# Reading a Mixed Surface: Grease, Charge and a Small Helical Binder

Some protein surfaces offer a binder one broad greasy patch. This one doesn't. Its target, the DUF2507 domain-containing protein from Paenibacillus, mixes bulky aromatic side chains with polar groups that need hydrogen-bonding partners, often only a residue or two apart. A binder has to decide, position by position, where to be greasy and where to be polar.

Here an 80-residue minibinder meets that surface through a series of mutants, each built on the best design so far, the baseline. Both the structures and the verdicts on binding are a prediction model's plausible estimates; nothing here has been measured in a lab.

Target sequence: MGNEARLSQNTAILLERARRKGFTDEQLLGIIRSGDVSPLTKVNEEWYTYDDFLTYAAEHGELLEQAVAEGYRITFNTMNGLKIWLETRFGIEEGIDFTRGEGKYTGLTLSEADLEALRSGLAANWVILEEGEASGPKRTVTLSVRALSGLQ

Starting binder: MEEEEIFLSEEEREAVIKILARLARILLKRHPKYPDKIAEFISREKTWKTIAILYRAGASEEDILFDMKFDFLEFLRANQ

On the target, W47, Y48, F76 and I84 supply much of the grease, while E46, T78 and N80 supply polar groups. The binder answers mainly with helix 4, helped by helix 1, helix 3 and nearby loops.

## The two flanks: E46–W47 and F76

The first mutant is R30K + A57Q. In the starting design, the side chain of the binder's R30, on helix 1, hydrogen-bonds to the backbone of the target's E46 and lies against W47. The binder's A57, on helix 3, touches F76. The R30K + A57Q variant is predicted to engage the target more strongly than the baseline does. K30 keeps both of arginine's contacts, and Q57 still meets F76. Glutamine's longer side chain may cover more of that ring than alanine can, but the two mutations arrive together, so neither can claim the gain. Both are carried forward into the new baseline.

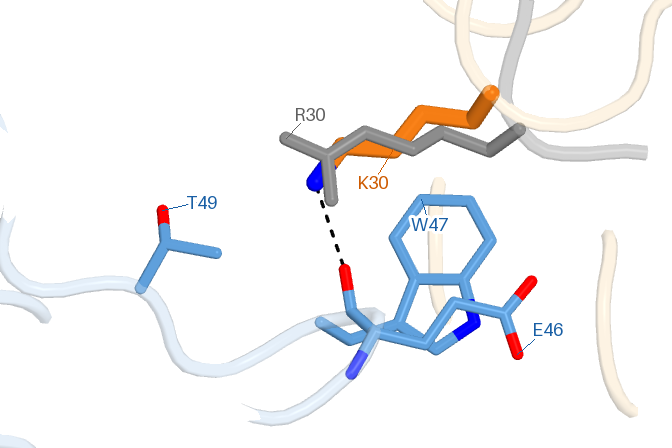
R30K on the binder, near the target's E46, W47 and T49, with the old side chain in gray, the new one in orange and the target's residues in blue. These views use one predicted model apiece and draw its polar contacts as dashes; the text counts only contacts that most of the models share.

## Helix 4 and helix 3 over W47, T78 and N80

Next comes F70V + D71S, on helix 4. The binder's F70 reaches W47, Y48, N80 and I84 on the target, and its neighbor D71 hydrogen-bonds to N80. As a result of F70V + D71S, predicted affinity toward the target is neither gained nor lost, and the baseline stays. V70 gives up W47 and Y48 but keeps N80 and I84. S71, still polar, keeps the hydrogen bond to N80, which may help the pair hold even.

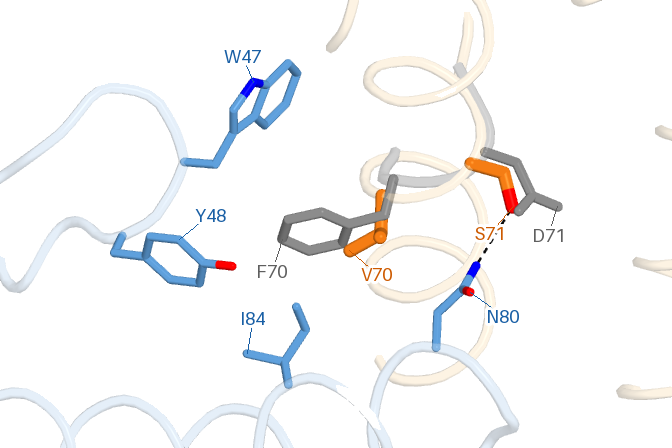
F70V and D71S on the binder, beside the target's W47, Y48, N80 and I84.

L54A + K69R changes one residue on helix 3 and one on helix 4. The binder's L54 covers T78, and K69 lies along W47. For the binder carrying L54A + K69R, the association with the target is predicted to be strongly disfavored relative to the baseline. R69 still reaches W47, but A54 no longer has a lasting contact with the target. Alanine is probably too short to replace leucine here, though the pairing leaves arginine's share open.

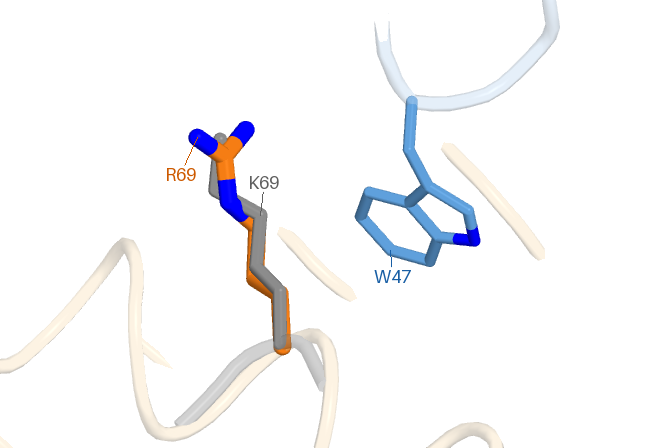
K69R on the binder, facing the target's W47.

In D67I + L73E, both mutations are on helix 4. The binder's D67 is richly connected: its side chain hydrogen-bonds to T78 and to the backbone of N80, while its own backbone makes another hydrogen bond to N80. L73 rests on W47. The D67I + L73E variant shows far poorer predicted binding, and the model can no longer place the binder with confidence, so there are no new contacts to read. Isoleucine's side chain cannot hydrogen-bond, and glutamate puts charge where leucine met an aromatic ring. Either change could plausibly hurt.

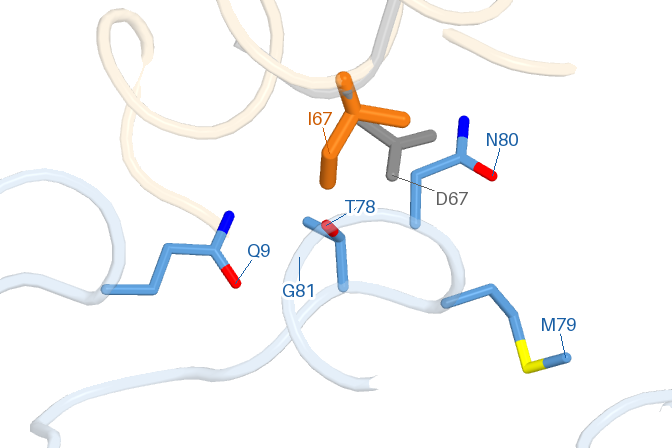
D67I laid onto the earlier design's pose, near the target's Q9, T78, M79, N80 and G81.

## The rim of helix 4: Q9, F76 and Y56

D63T is a single mutation. The binder's D63 sits at the edge of the interface, only grazing S8, Q9, F76 and T78. As a variant of the baseline, D63T is predicted to be a weaker binder of the target. T63 stays near Q9, F76 and T78, just as lightly. Elsewhere, K30 loses its hydrogen bond to the backbone of E46, and the binder's F66 loses touch with G81. Threonine lacks aspartate's negative charge, which may matter, but the local contacts alone don't explain the drop.

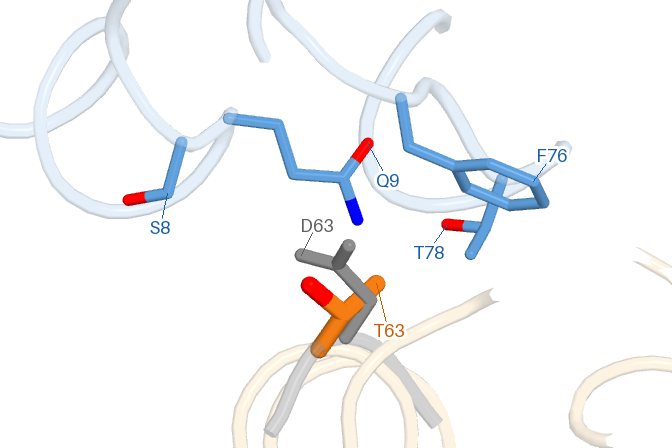
D63T on the binder, near the target's S8, Q9, F76 and T78.

D63Q + F70I returns to D63 and also alters F70, the aromatic residue that reaches W47, Y48, N80 and I84. The D63Q + F70I variant is predicted to engage the target far less strongly than the baseline does. Q63 now rests on F76, while I70 keeps only N80. Isoleucine has no aromatic ring to offer W47 and Y48, a possible part of the loss, but the change at 63 is mixed in with it.

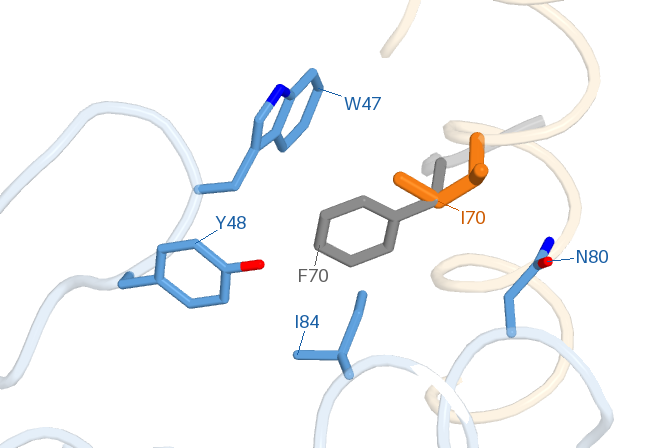
F70I on the binder, beside the target's W47, Y48, N80 and I84.

E62I swaps a charged residue for a greasy one. The binder's E62, on helix 4, comes only lightly near the target's Y56. As a result of E62I, some predicted affinity toward the target is lost. This happens even though I62 makes firmer contact with Y56 than glutamate did. The contacts don't explain the result; they do show that an added greasy touch is not automatically a gain.

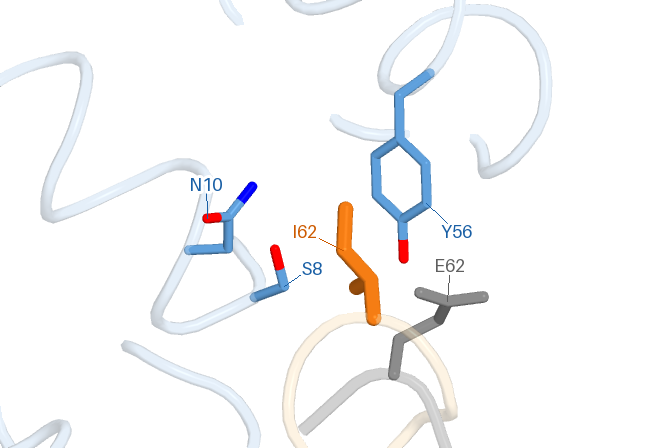
E62I on the binder, near the target's S8, N10 and Y56.

## Around D67 and the W47 face

D67V tests the aspartate on its own, with its hydrogen bonds to T78 and N80 at stake. For the binder carrying D67V, the association with the target is predicted to be strongly disfavored relative to the baseline. Again the model finds no placement it trusts. Valine's side chain cannot hydrogen-bond, so the likeliest reason is that the polar groups of T78 and N80 lose their partner. With no second mutation to share the blame, this is the clearest evidence for D67.

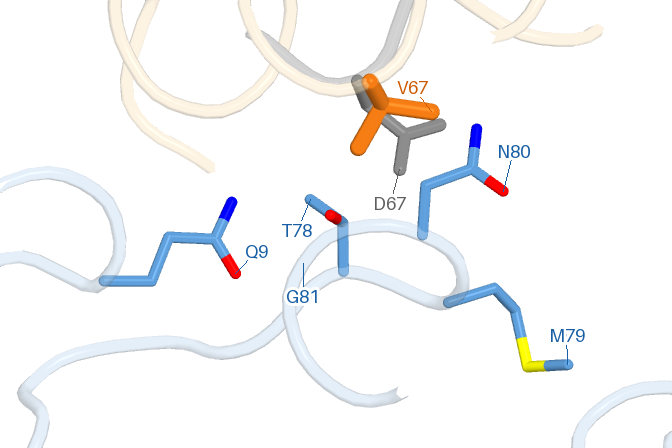
D67V laid onto the earlier design's pose, near the target's Q9, T78, M79, N80 and G81.

L27F + D63Y enlarges two side chains. The binder's L27, on helix 1, touches W47, and D63 grazes its usual neighbors at the rim. The L27F + D63Y variant shows far poorer predicted binding, with no reliable placement on the target. Both new residues are bulky aromatics, and crowding is a reasonable guess, but nothing separates one mutation from the other.

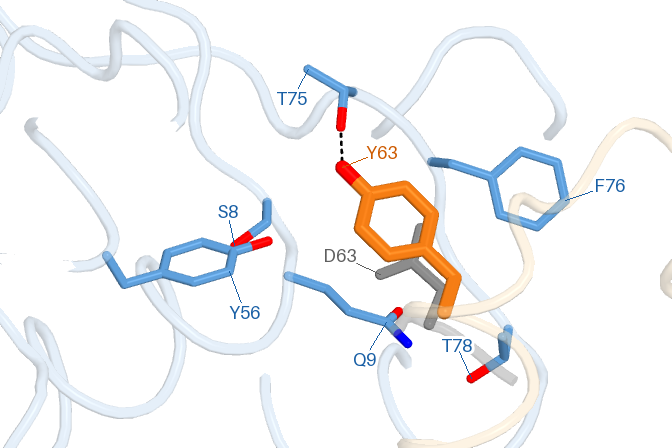
D63Y on the binder, near the target's S8, Q9, Y56, T75, F76 and T78.

L54K + K69I puts a charge where the binder's L54 covers T78, and grease where K69 lies along W47. As a variant of the baseline, L54K + K69I is predicted to be a much weaker binder of the target. I69 still meets W47, but K54 makes no lasting contact. Lysine's charged, flexible chain seems a poor stand-in for leucine, though the effect of K69I cannot be separated out.

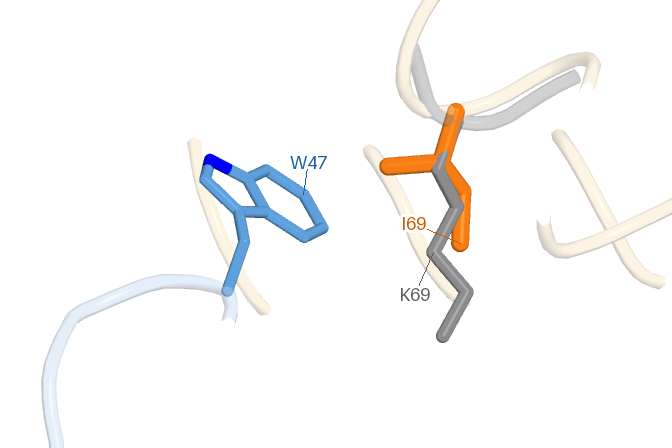
K69I on the binder, facing the target's W47.

K30V + F70S strips the charge from helix 1 and the ring from helix 4. K30 holds the backbone of E46 and touches W47; F70 spans W47, Y48, N80 and I84. The K30V + F70S variant is predicted to engage the target less strongly than the baseline does. V30 keeps W47 but cannot make the hydrogen bond, and the small S70 reaches only N80. Either loss, or both, could account for the decline.

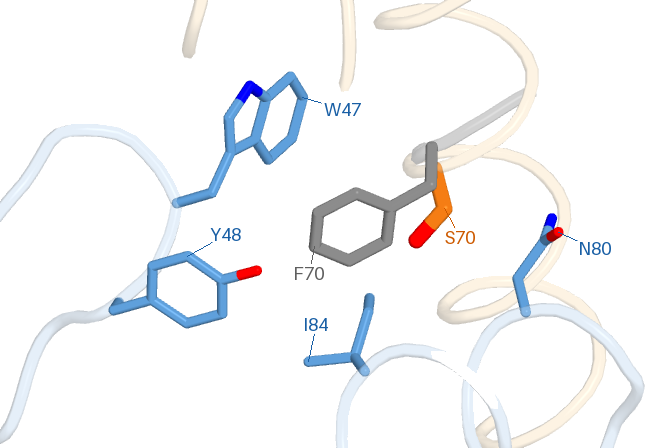
F70S on the binder, beside the target's W47, Y48, N80 and I84.

## The loop beside E46 and W47

H31V sits in the loop just after helix 1. The binder's H31 hydrogen-bonds to E46 and lies against both E46 and W47. As a result of H31V, predicted affinity toward the target is gained. V31 gives up E46 altogether and keeps W47. A compact greasy side chain may suit the tryptophan well enough to outweigh the missing hydrogen bond. V31 joins K30 and Q57 in the new baseline.

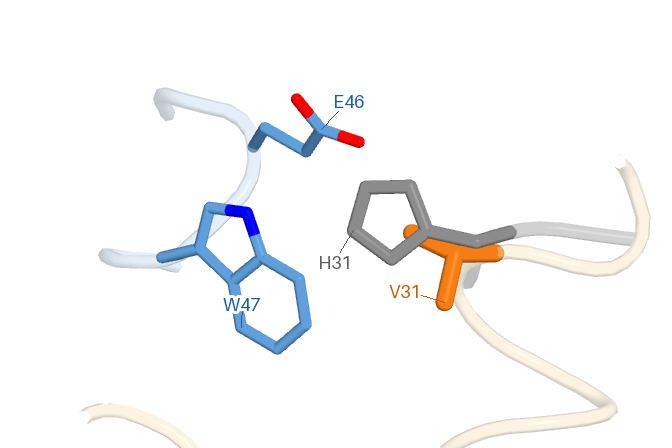
H31V on the binder, near the target's E46 and W47.

D67L + K69I brings greasy residues to two helix 4 positions, one bonded to T78 and N80, the other resting on W47. For the binder carrying D67L + K69I, the association with the target is predicted to be strongly disfavored relative to the baseline. No trustworthy placement remains. Leucine, like valine and isoleucine, cannot replace aspartate's hydrogen bonds, which could be enough by itself.

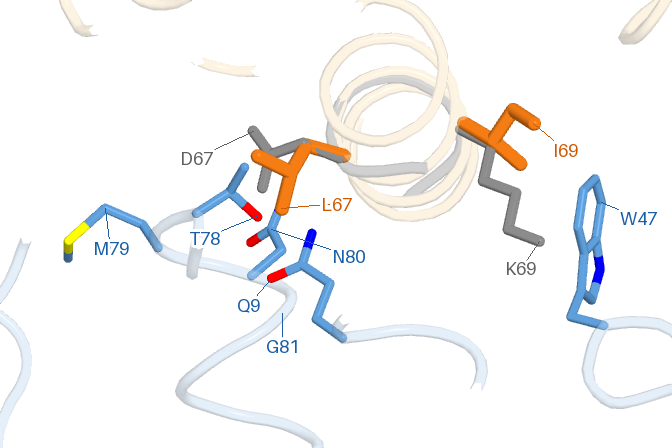
D67L and K69I laid onto the earlier design's pose, near the target's Q9, W47, T78, M79, N80 and G81.

K69Q + F70L alters two neighbors, K69 on W47 and F70 across W47, Y48, N80 and I84. The K69Q + F70L variant shows far poorer predicted binding. Q69 still touches W47, but L70 keeps only N80. K30 also loses its hydrogen bond to E46's backbone, and F66 its contact with I84. The missing aromatic ring and the missing positive charge are both candidates.

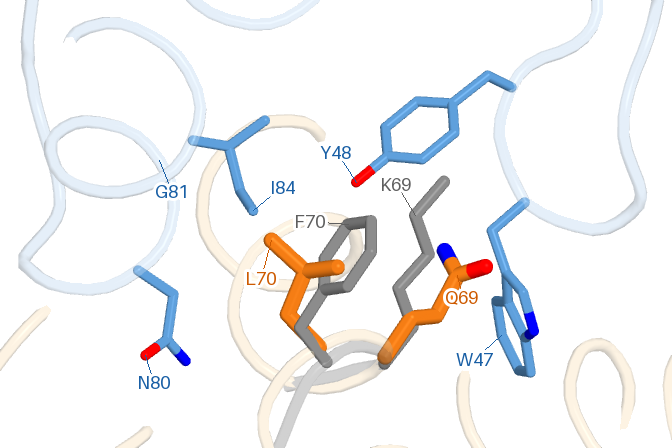
K69Q and F70L on the binder, near the target's W47, Y48, N80, G81 and I84.

## Helix 1, helix 2 and the outer loops

I26L exchanges one greasy residue for another on helix 1, where I26 has no lasting contact with the target. As a variant of the baseline, I26L is predicted to be an equally effective binder of the target. L26 makes no lasting contact either, and the two side chains are close in size and character.

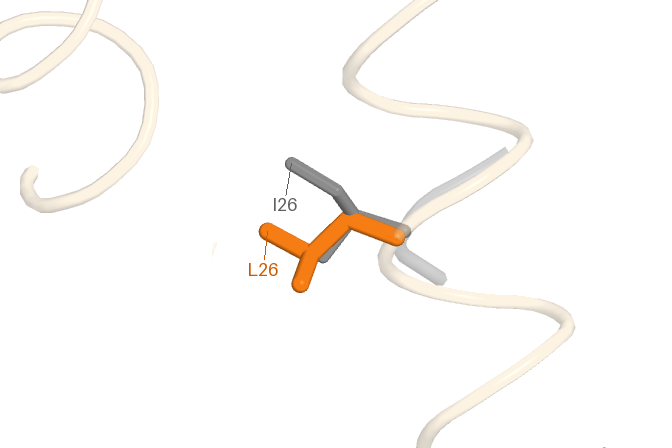
I26L on the binder, with no target residue close enough to be drawn.

P35A + T50K touches helix 2 and helix 3, at two positions without lasting target contacts. The P35A + T50K variant is predicted to engage the target about as strongly as the baseline does, so the baseline stands. A35 remains out of reach, and K50 only skims N80. At the rim, D63 gains Q9 while F66 loses it. A long, flexible lysine near the edge probably adds little.

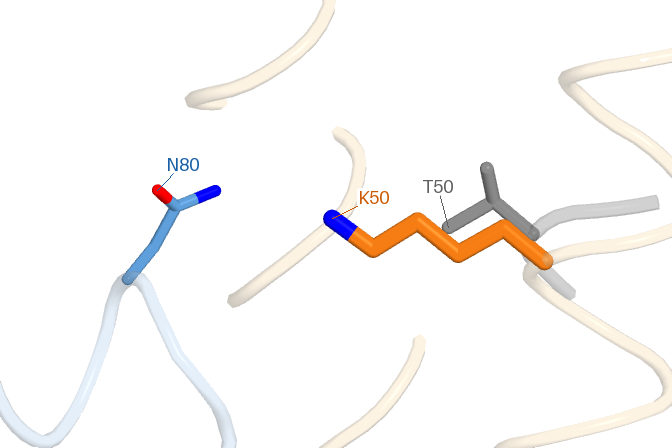
T50K on the binder, near the target's N80.

G58W + D63G combines a very large residue with the smallest. The binder's G58, in the loop after helix 3, lightly meets F76, and D63 skims Q9, F76 and T78. As a result of G58W + D63G, much of the predicted affinity toward the target is lost, and the model has no dependable placement. Tryptophan may be too bulky for the loop, and glycine tends to loosen helices; the pair doesn't say which matters more.

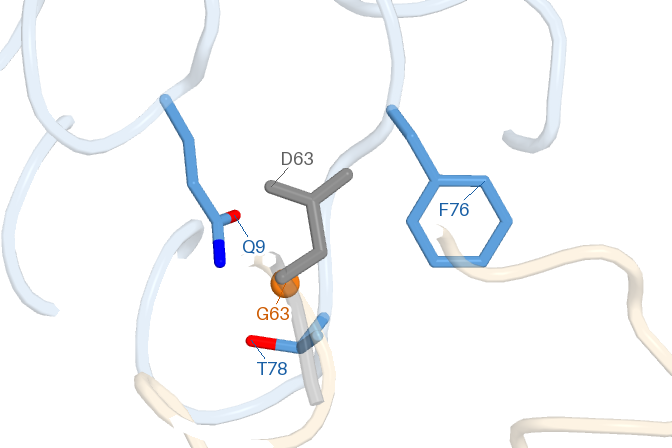
D63G on the binder, near the target's Q9, F76 and T78.

F7P + P35A alters an early loop and helix 2, neither in lasting contact with the target. For the binder carrying F7P + P35A, the association with the target is predicted to be on par with the baseline. P7 and A35 make no lasting contacts either, which fits the even result.

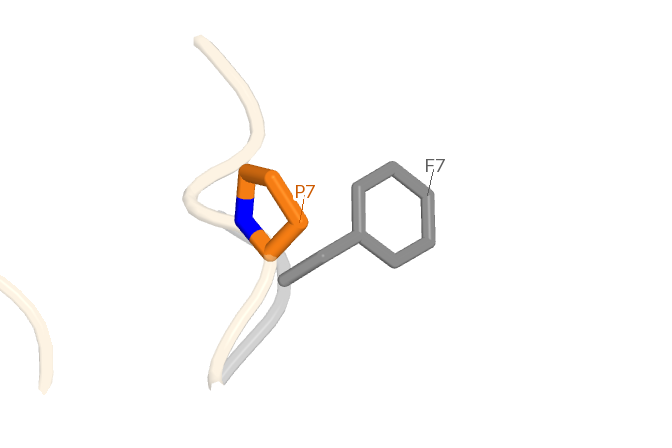
F7P on the binder, with no target residue close enough to be drawn.

The best design overall is therefore the H31V mutant, which carries R30K, A57Q and H31V and is predicted to bind far better than the starting design.

Final binder: MEEEEIFLSEEEREAVIKILARLARILLKKVPKYPDKIAEFISREKTWKTIAILYRQGASEEDILFDMKFDFLEFLRANQ

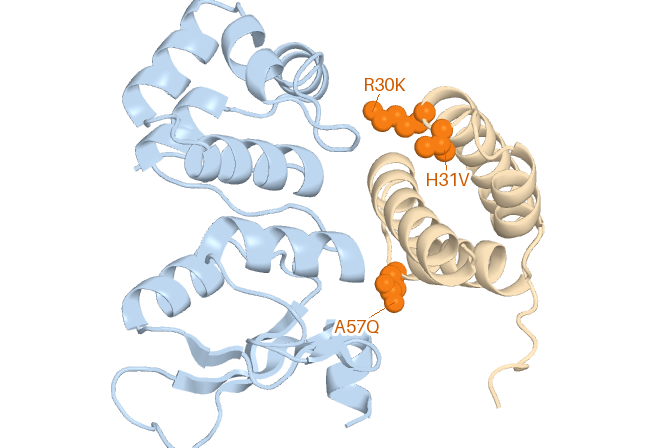
The whole final complex, with the target in pale blue, the binder in pale orange, and the side chains that differ from the start as orange spheres.

## What this target wants from a binder

The predictions favor aspartate at 67 above all. Valine alone there is heavily penalized, and isoleucine and leucine fail in company, which fits a need for hydrogen bonds to T78 and N80. Greasy residues are the thing to avoid at this spot.

Around E46 and W47, they favor a long, positively charged residue at 30, where lysine and arginine both bond to the backbone of E46, and a small greasy valine at 31 rather than histidine. Lysine at 69 is the safest choice, since arginine, isoleucine and glutamine appear only in much weaker mutants, but always beside another mutation.

Leucine at 54 looks worth keeping: alanine and lysine both lose T78, again in pairs. Glutamine at 57 suits F76 at least as part of a winning pair. Phenylalanine at 70 has the widest reach, yet valine holds even when paired with D71S, so an aromatic ring there is preferred rather than proven essential. At 71, serine can also hydrogen-bond to N80.

At the rim, aspartate at 63 and glutamate at 62 are favored over the replacements tried, even though their contacts are slight. F66, which reaches Q9, N10, I13, G81 and I84, is never varied, so its importance is only suggested by its contacts. The broader lesson is to match grease to the aromatic patches, keep polar partners for T78 and N80, and not to assume that more contact means better binding.